# Shaping a nanobody against Cas2

The starting design is a 118-residue nanobody set against a helix and a nearby loop of Cas2, a CRISPR-associated endoribonuclease from Desulfobacterales. Every structure and binding change here is a computer prediction, not a laboratory observation.

Target: MPRKNTYIISYDISKDRQRARAANTIKDYGIRVQKSVFECRVRPNAFLELMAKLEKIIDPKTDSVLGYLVCEACFKRKQAIGQNTVLEEEDFFVI

Starting nanobody: QVKLEESGGGLVQAGGSLRLSCAASGSTSSLFYMGWFRQAPGKEREFVADIYLDDGDTYYADSVKGRFTIYRDNYKNTVYLQMNSLKPEDTAVYYCNAIDEETFRPYWGQGTQVTVSS

Predicted structure:
């Protein structure tokens, strides 16, 4: 598998239609882990593409998107409480 | 601050070869990633190939696999794109990209024109 980085994407988008479009766009790159937070494991080129797509969707006067590059060791030490705990790739499969 | 300078573009017949260079200068010590993108007239910029600067891990767009090779010079903060078996659809402005791991700031070059005649 080609090397990838881990990105956390969080957004605050006011209008429902635009928020749905943003979420649907990010799903091609990663997994939703909270209502407005995604974990994306992609190379930097794909992350740049994603951010460019989101810029076209949001209203910069009212909306924001944050992307964080997370080191792999730090990401693996994540802890979770409550519903929808940390997802691994096998957590995506329904058998 | 990082400055990227592309070179090596030009006019070539289909089936020919070119080598593009991208030299990074300035505050380059925290660059971790460099890549090539291209933009043809009337199209959006598209990914071509990239490389991680520490371990040399590479990735290629499907349209260029087996024809293009990206590699780096260990001592000059320079990456190369060897383009073989060129096709008219490879005609585009080719842009170098670099990313700094301390700021996650992308840098872009001015671009170099590649024109492949049939």
């Amino acid at each position: 598998m080609p090397r990838k980085n881990t990105y956390i994407i969080s957004y605050d988008i006011s209008k429902d239609r635009q928020r749905a479009r943003a979420a649907n766009t990010i799903k091609d790159y990663g997994i939703r882990v909270q209502k407005s937070v995604f974990e994306c494991r992609v190379r930097p080129n794909a992350f740049l593409e994603l951010m460019a797509k989101l810029e076209k969707i949001i209203d910069p006067k009212t909306d924001s998107v944050l992307g964080y590059l997370v080191c792999e060791a730090c990401f693996k030490r994540k802890q979770a409480i409550g519903q929808n705990t940390v997802l691994e790739e096998e957590d995506f499969f329904v058998i | 601050q990082v400055k990227l300078e592309e070179s090596g573009g030009g006019l070539v017949q289909a089936g020919g070869s070119l080598r593009l260079s991208c030299a990074a200068s300035g505050s380059t010590s925290s660059l971790f990633y460099m890549g090539w993108f291209r933009q043809a007239p009337g199209k959006e910029r598209e990914f071509v190939a990239d490389i991680y600067l520490d371990d040399g891990d590479t990735y290629y767009a499907d349209s260029v696999k087996g024809r293009f090779t990206i590699y780096r010079d260990n001592y000059k903060n320079t990456v190369y794109l060897q383009m073989n078996s060129l096709k008219p659809e490879d005609t585009a402005v080719y842009y170098c990209n670099a990313i700094d791991e301390e700021t996650f700031r992308p840098y872009w070059g001015q671009g170099t024109q590649v024109t492949v005649s049939s």

Residues are numbered sequentially along each chain, without antibody numbering. The binder's CDR2 faces two target arginines: D50 and D57 form salt bridges with R43, D54 and D55 with R3, while Y52 and Y59 pack alongside. From CDR1, F32 and Y33 rest on target P44, and framework F37 and F47 meet target N45. In CDR3, I99, F104 and P106 cover target P44, L48 and L69.

Each trial modifies the baseline, the best design so far.

## Trial 1: F104L

Q: What happens when this CDR3 phenylalanine becomes leucine?

A: Predicted affinity rises. L104 keeps the contact with target L69 and also reaches target F47, so a branched side chain seems to fit this hydrophobic patch. F104L joins the baseline.

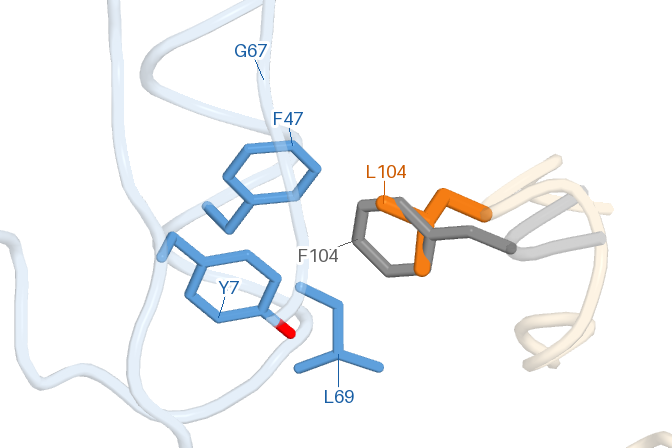
F104L beside target F47 and L69, with the old side chain gray, the new one orange and target residues blue. Here and below, any dashes link polar atoms that lie close in one sampled model; the discussion ignores those that don't recur across predictions.

## Trial 2: I51V/D57N

Q: How does CDR2 take a shorter side chain and one less charge?

A: Predicted affinity holds about level. I51 only grazed target R43, and V51 has no lasting contact. N57 trades the salt bridge with R43 for a hydrogen bond and still holds target R3, suggesting that charge is dispensable here. The baseline stays.

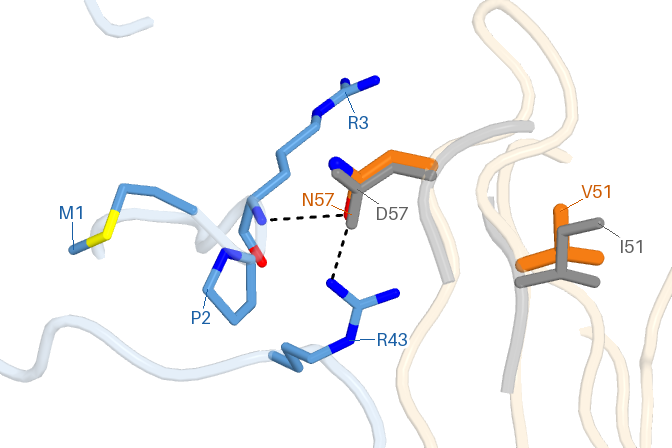
I51V/D57N near target R3 and R43.

## Trial 3: Y33I/D57S

Q: What follows from smaller residues in both CDR1 and CDR2?

A: A predicted gain. I33 keeps target P44 but leaves N45, and S57 gives up the aspartate's contacts with R3 and R43. The binder shifts: its F32 leaves P44 and its Y52 leaves N5, while framework F37 reaches target E49 and framework E44 reaches target K53 and K56.

Broader contact along the helix may outweigh the losses, though the two replacements cannot be separated here. Both are carried forward.

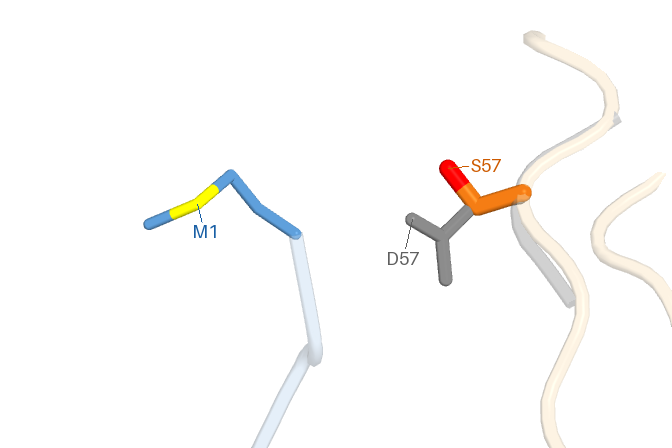
D57S near target M1, with the old binder laid onto the new pose.

## Trial 4: E101R

Q: Does reversing a CDR3 charge matter?

A: There is no appreciable predicted change. E101 had no stable partner, and R101 merely lies against M1 at the target's N-terminus, which apparently offers little. The baseline keeps E101.

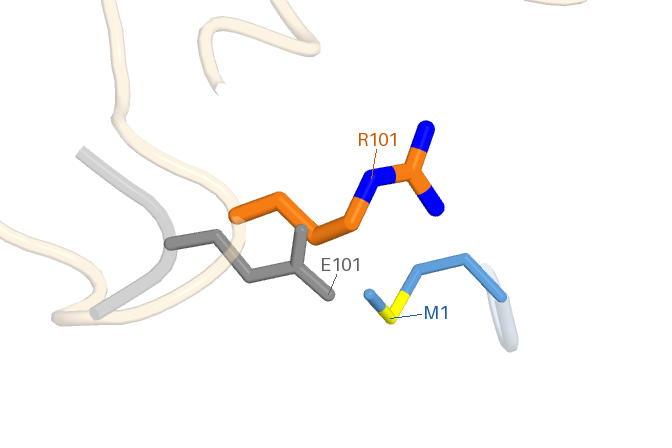
E101R beside target M1.

## Trial 5: D55E/Y59W

Q: What about two larger side chains in CDR2?

A: Predicted affinity falls. The longer E55 keeps its charge but loses the salt bridge with target R3, while W59 packs against target R43 as tyrosine did. The lost bridge is a plausible cause, but tryptophan may share the blame. Neither is kept.

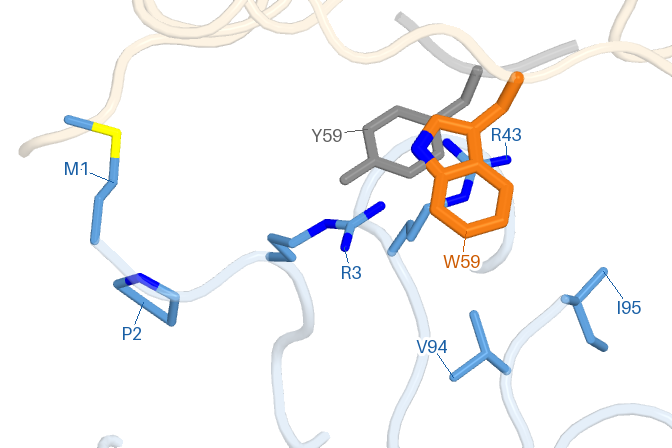
Y59W near target P2, R3 and R43.

## Trial 6: D50S/N97K

Q: How does the binder fare with serine in CDR2 and lysine in CDR3?

A: The predicted loss is large. In the baseline, D50 forms a salt bridge with target R43, and both D50 and N97 hydrogen-bond to target N45. The variant has no reliable pose, so its contacts are unknown. Removing an acid and adding a positive charge near an arginine probably disrupts this polar network. The pair is discarded.

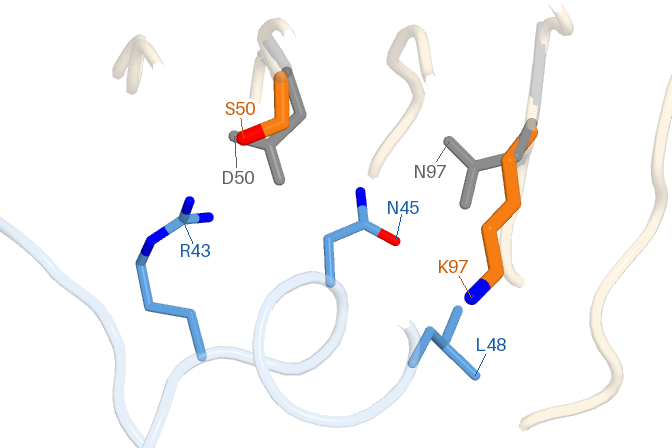
D50S/N97K laid onto the baseline pose, near target R43 and N45.

## Trial 7: Y52H

Q: Can histidine stand in for this CDR2 tyrosine?

A: Predicted affinity falls sharply. Y52 packs against target R3, and with H52 the complex cannot be modelled with confidence. The broader ring may support the arginine or CDR2 itself, though that one contact hardly explains so large an effect. Y52 stays.

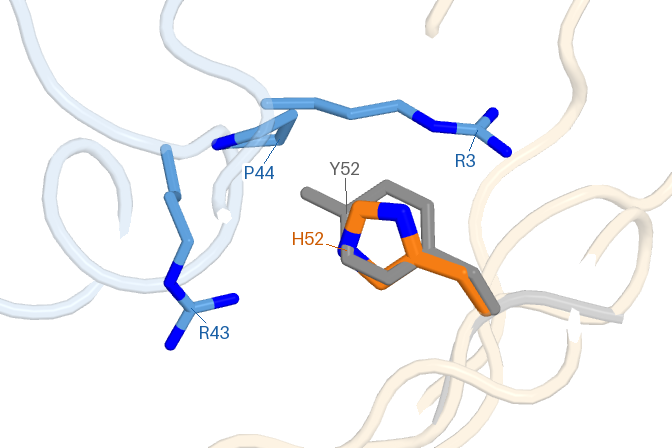
Y52H laid onto the baseline pose, near target R3, R43 and P44.

## Trial 8: D55T/Y59L

Q: What do threonine and leucine do at these CDR2 positions?

A: They bring a large predicted loss. The acid that paired with target R3 and the ring that lay against target R43 are both gone, and no dependable pose emerges. Either removal could be responsible, and neither is adopted.

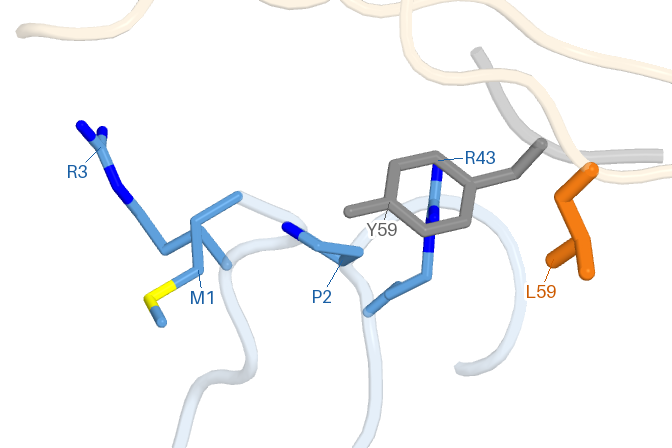
Y59L near target R3 and R43.

## Trial 9: D50T

Q: What if position 50 alone changes, to threonine?

A: Again, predicted affinity drops steeply. Threonine can hydrogen-bond but cannot reproduce D50's salt bridge with target R43, and the variant's placement is uncertain. This isolates D50 as important, probably because one carboxylate serves both R43 and N45. The baseline retains it.

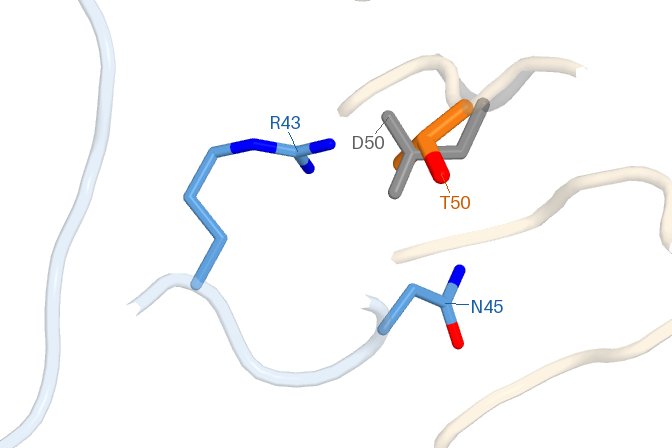
D50T laid onto the baseline pose, near target R43 and N45.

## Trial 10: I33T/Y59W

Q: How does threonine in CDR1 combine with tryptophan in CDR2?

A: A large predicted loss results. T33 still touches target P44, and W59 meets target P2 as well as R43, but the binder shifts. Its F32 regains P44 and its Y52 meets N5 and R43, while the framework lets go of target E49, K53 and K56. Losing that stretch of helix may be the cost. Both replacements are dropped.

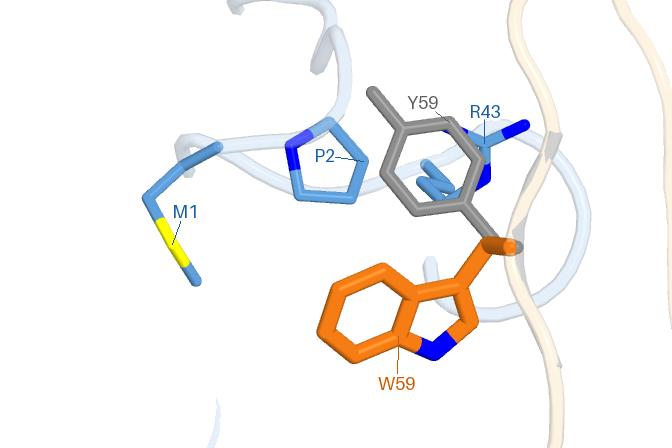
Y59W near target P2 and R43, with the old binder laid onto the new pose.

## Trial 11: D50Q/Y59L

Q: What happens with glutamine and leucine in CDR2?

A: Predicted affinity is far lower. D50 and Y59 both engaged target R43, and without them no trustworthy pose appears. Glutamine lacks the charge, as serine and threonine did, although leucine may contribute too. The baseline stands.

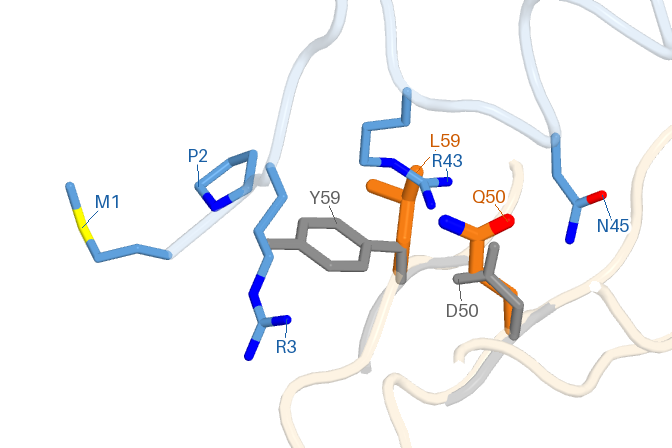
D50Q/Y59L laid onto the baseline pose, near target R43 and N45.

## Trial 12: I99L

Q: Does the branching of this CDR3 side chain matter?

A: Predicted affinity is essentially unchanged. L99 rests on target P44 just as I99 did, so either shape seems adequate. Elsewhere, binder E46 comes near the like-charged target E49, with no evident net cost. I99 remains.

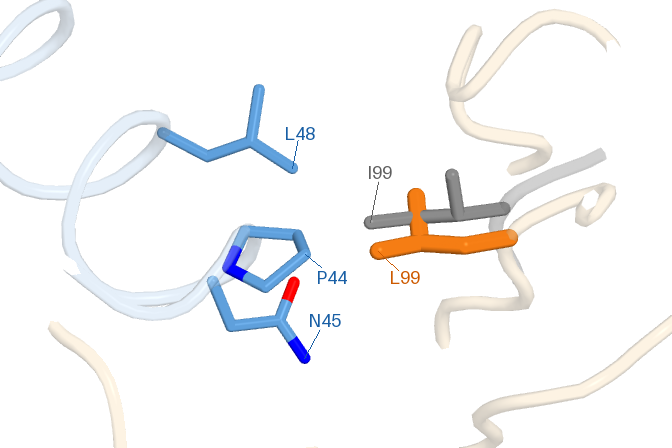
I99L near target P44, N45 and L48.

## Trial 13: I33W

Q: What does a bulky ring do at this CDR1 position?

A: It gives a predicted loss. W33 touches both target P44 and N45, as the original tyrosine did, and the pose shifts. Binder F32 returns to P44 and Y52 to N5, while the framework loses target E49, K53 and K56.

Since this replacement comes alone, position 33 evidently influences how the whole binder sits. Only isoleucine, compact and nonpolar, accompanies the longer helix contact, and it stays.

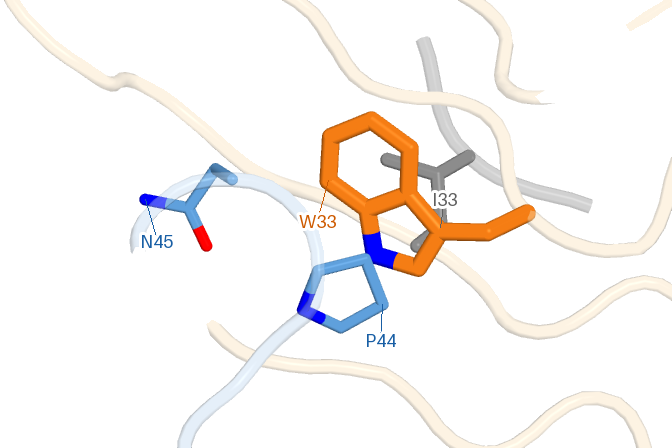
I33W beside target P44 and N45.

## Trial 14: F32D/D100E/L104Y

Q: What comes of one replacement in CDR1 and two in CDR3?

A: Predicted affinity rises. F32 only brushed target P44, and D32 makes no persistent contact; neither residue at position 100 does. Y104 keeps target L69 and adds N5 and P44. A ring with a polar tip plausibly suits this mixed surface, but the trial does not isolate its contribution. All three enter the baseline.

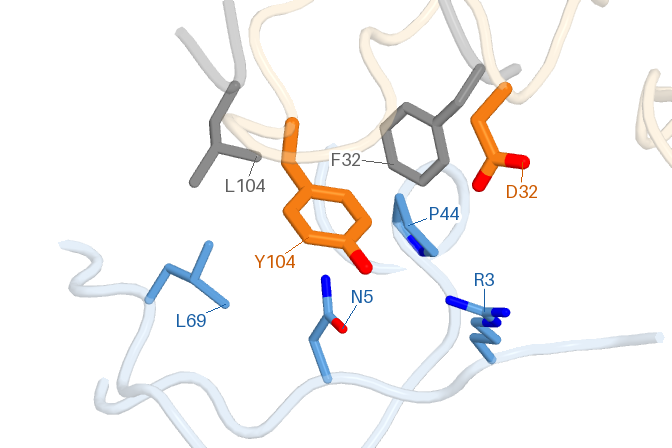
F32D and L104Y near target N5, P44 and L69.

## Trial 15: S57F/Y59S/Y104D

Q: What if position 57 gains a ring while 59 and 104 lose theirs?

A: The predicted loss is severe. S57 had no regular partner, but Y59 packed on target R43 and Y104 on target N5, P44 and L69. The variant cannot be placed reliably. Small polar residues probably cover those surfaces poorly, and F57 may add crowding. None is kept.

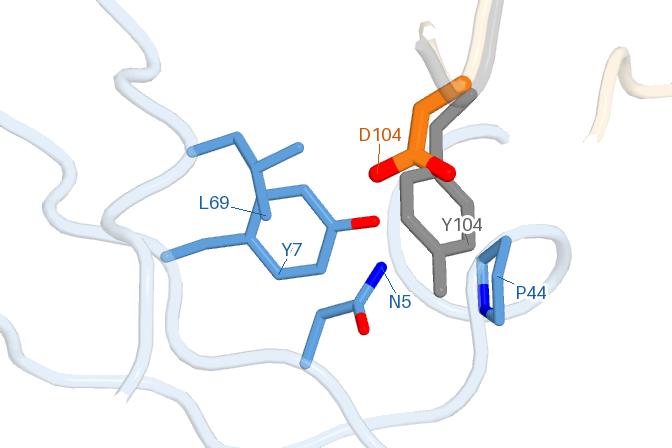
Y104D laid onto the baseline pose, near target N5, P44 and L69.

## Trial 16: Y59E

Q: How does glutamate compare with tyrosine at this CDR2 position?

A: Predicted affinity falls a long way. E59 packs against target R43 without forming a salt bridge. Binder D55 picks up target R3 and I99 picks up L48, but I33 loses P44, F37 loses L48 and framework E44 loses K53. Tyrosine's particular shape seems to steady the wider interface in a way that opposite charge does not. Y59 stays.

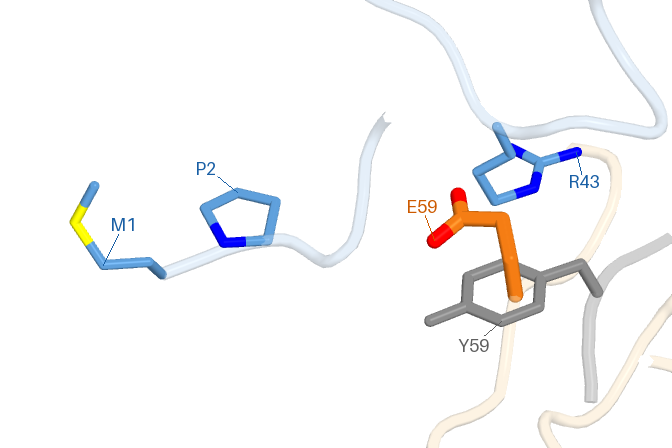
Y59E near target P2 and R43.

## What the target wants

The best design is the one from trial 14, carrying F32D/Y33I/D57S/D100E/F104Y. It shows a large predicted gain over the start, with a confidently modelled interface.

Final nanobody: QVKLEESGGGLVQAGGSLRLSCAASGSTSSLDIMGWFRQAPGKEREFVADIYLDDGSTYYADSVKGRFTIYRDNYKNTVYLQMNSLKPEDTAVYYCNAIEEETYRPYWGQGTQVTVSS

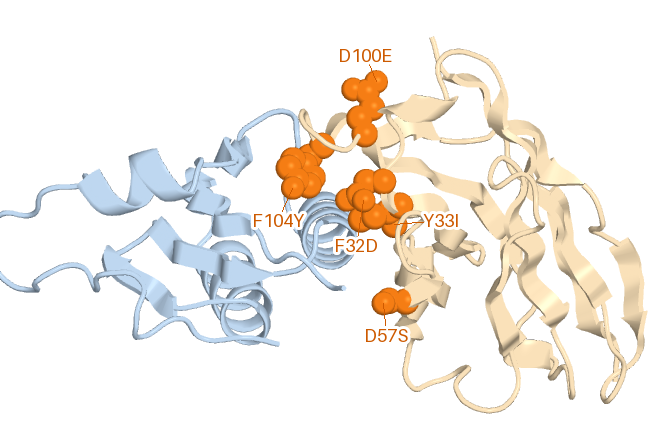
The whole final complex, with the target pale blue, the binder pale orange and side chains differing from the start as orange spheres.

The predictions favor a polar anchor at target R43 and N45. Binder D50 engages both, N97 hydrogen-bonds to N45, and Y59 lies against R43. They also favor keeping Y52, although it makes no prominent contact in the final model.

Around target P44, they favor compact hydrophobic residues: isoleucine at binder position 33, and isoleucine or leucine at 99. Position 104 needs to pack on target L69, and the best design's tyrosine also spans N5 and P44. Along the target helix, binder F37, F47, P106 and E44 together cover the stretch from N45 to K56.

Charge appears optional at binder position 57, and either sign is tolerated at 101. The predictions argue against neutralizing D50, putting histidine at 52 or tryptophan at 33, and replacing Y59. Every variant that changes Y59 or D55 shows a predicted loss, though D55 is never tested alone.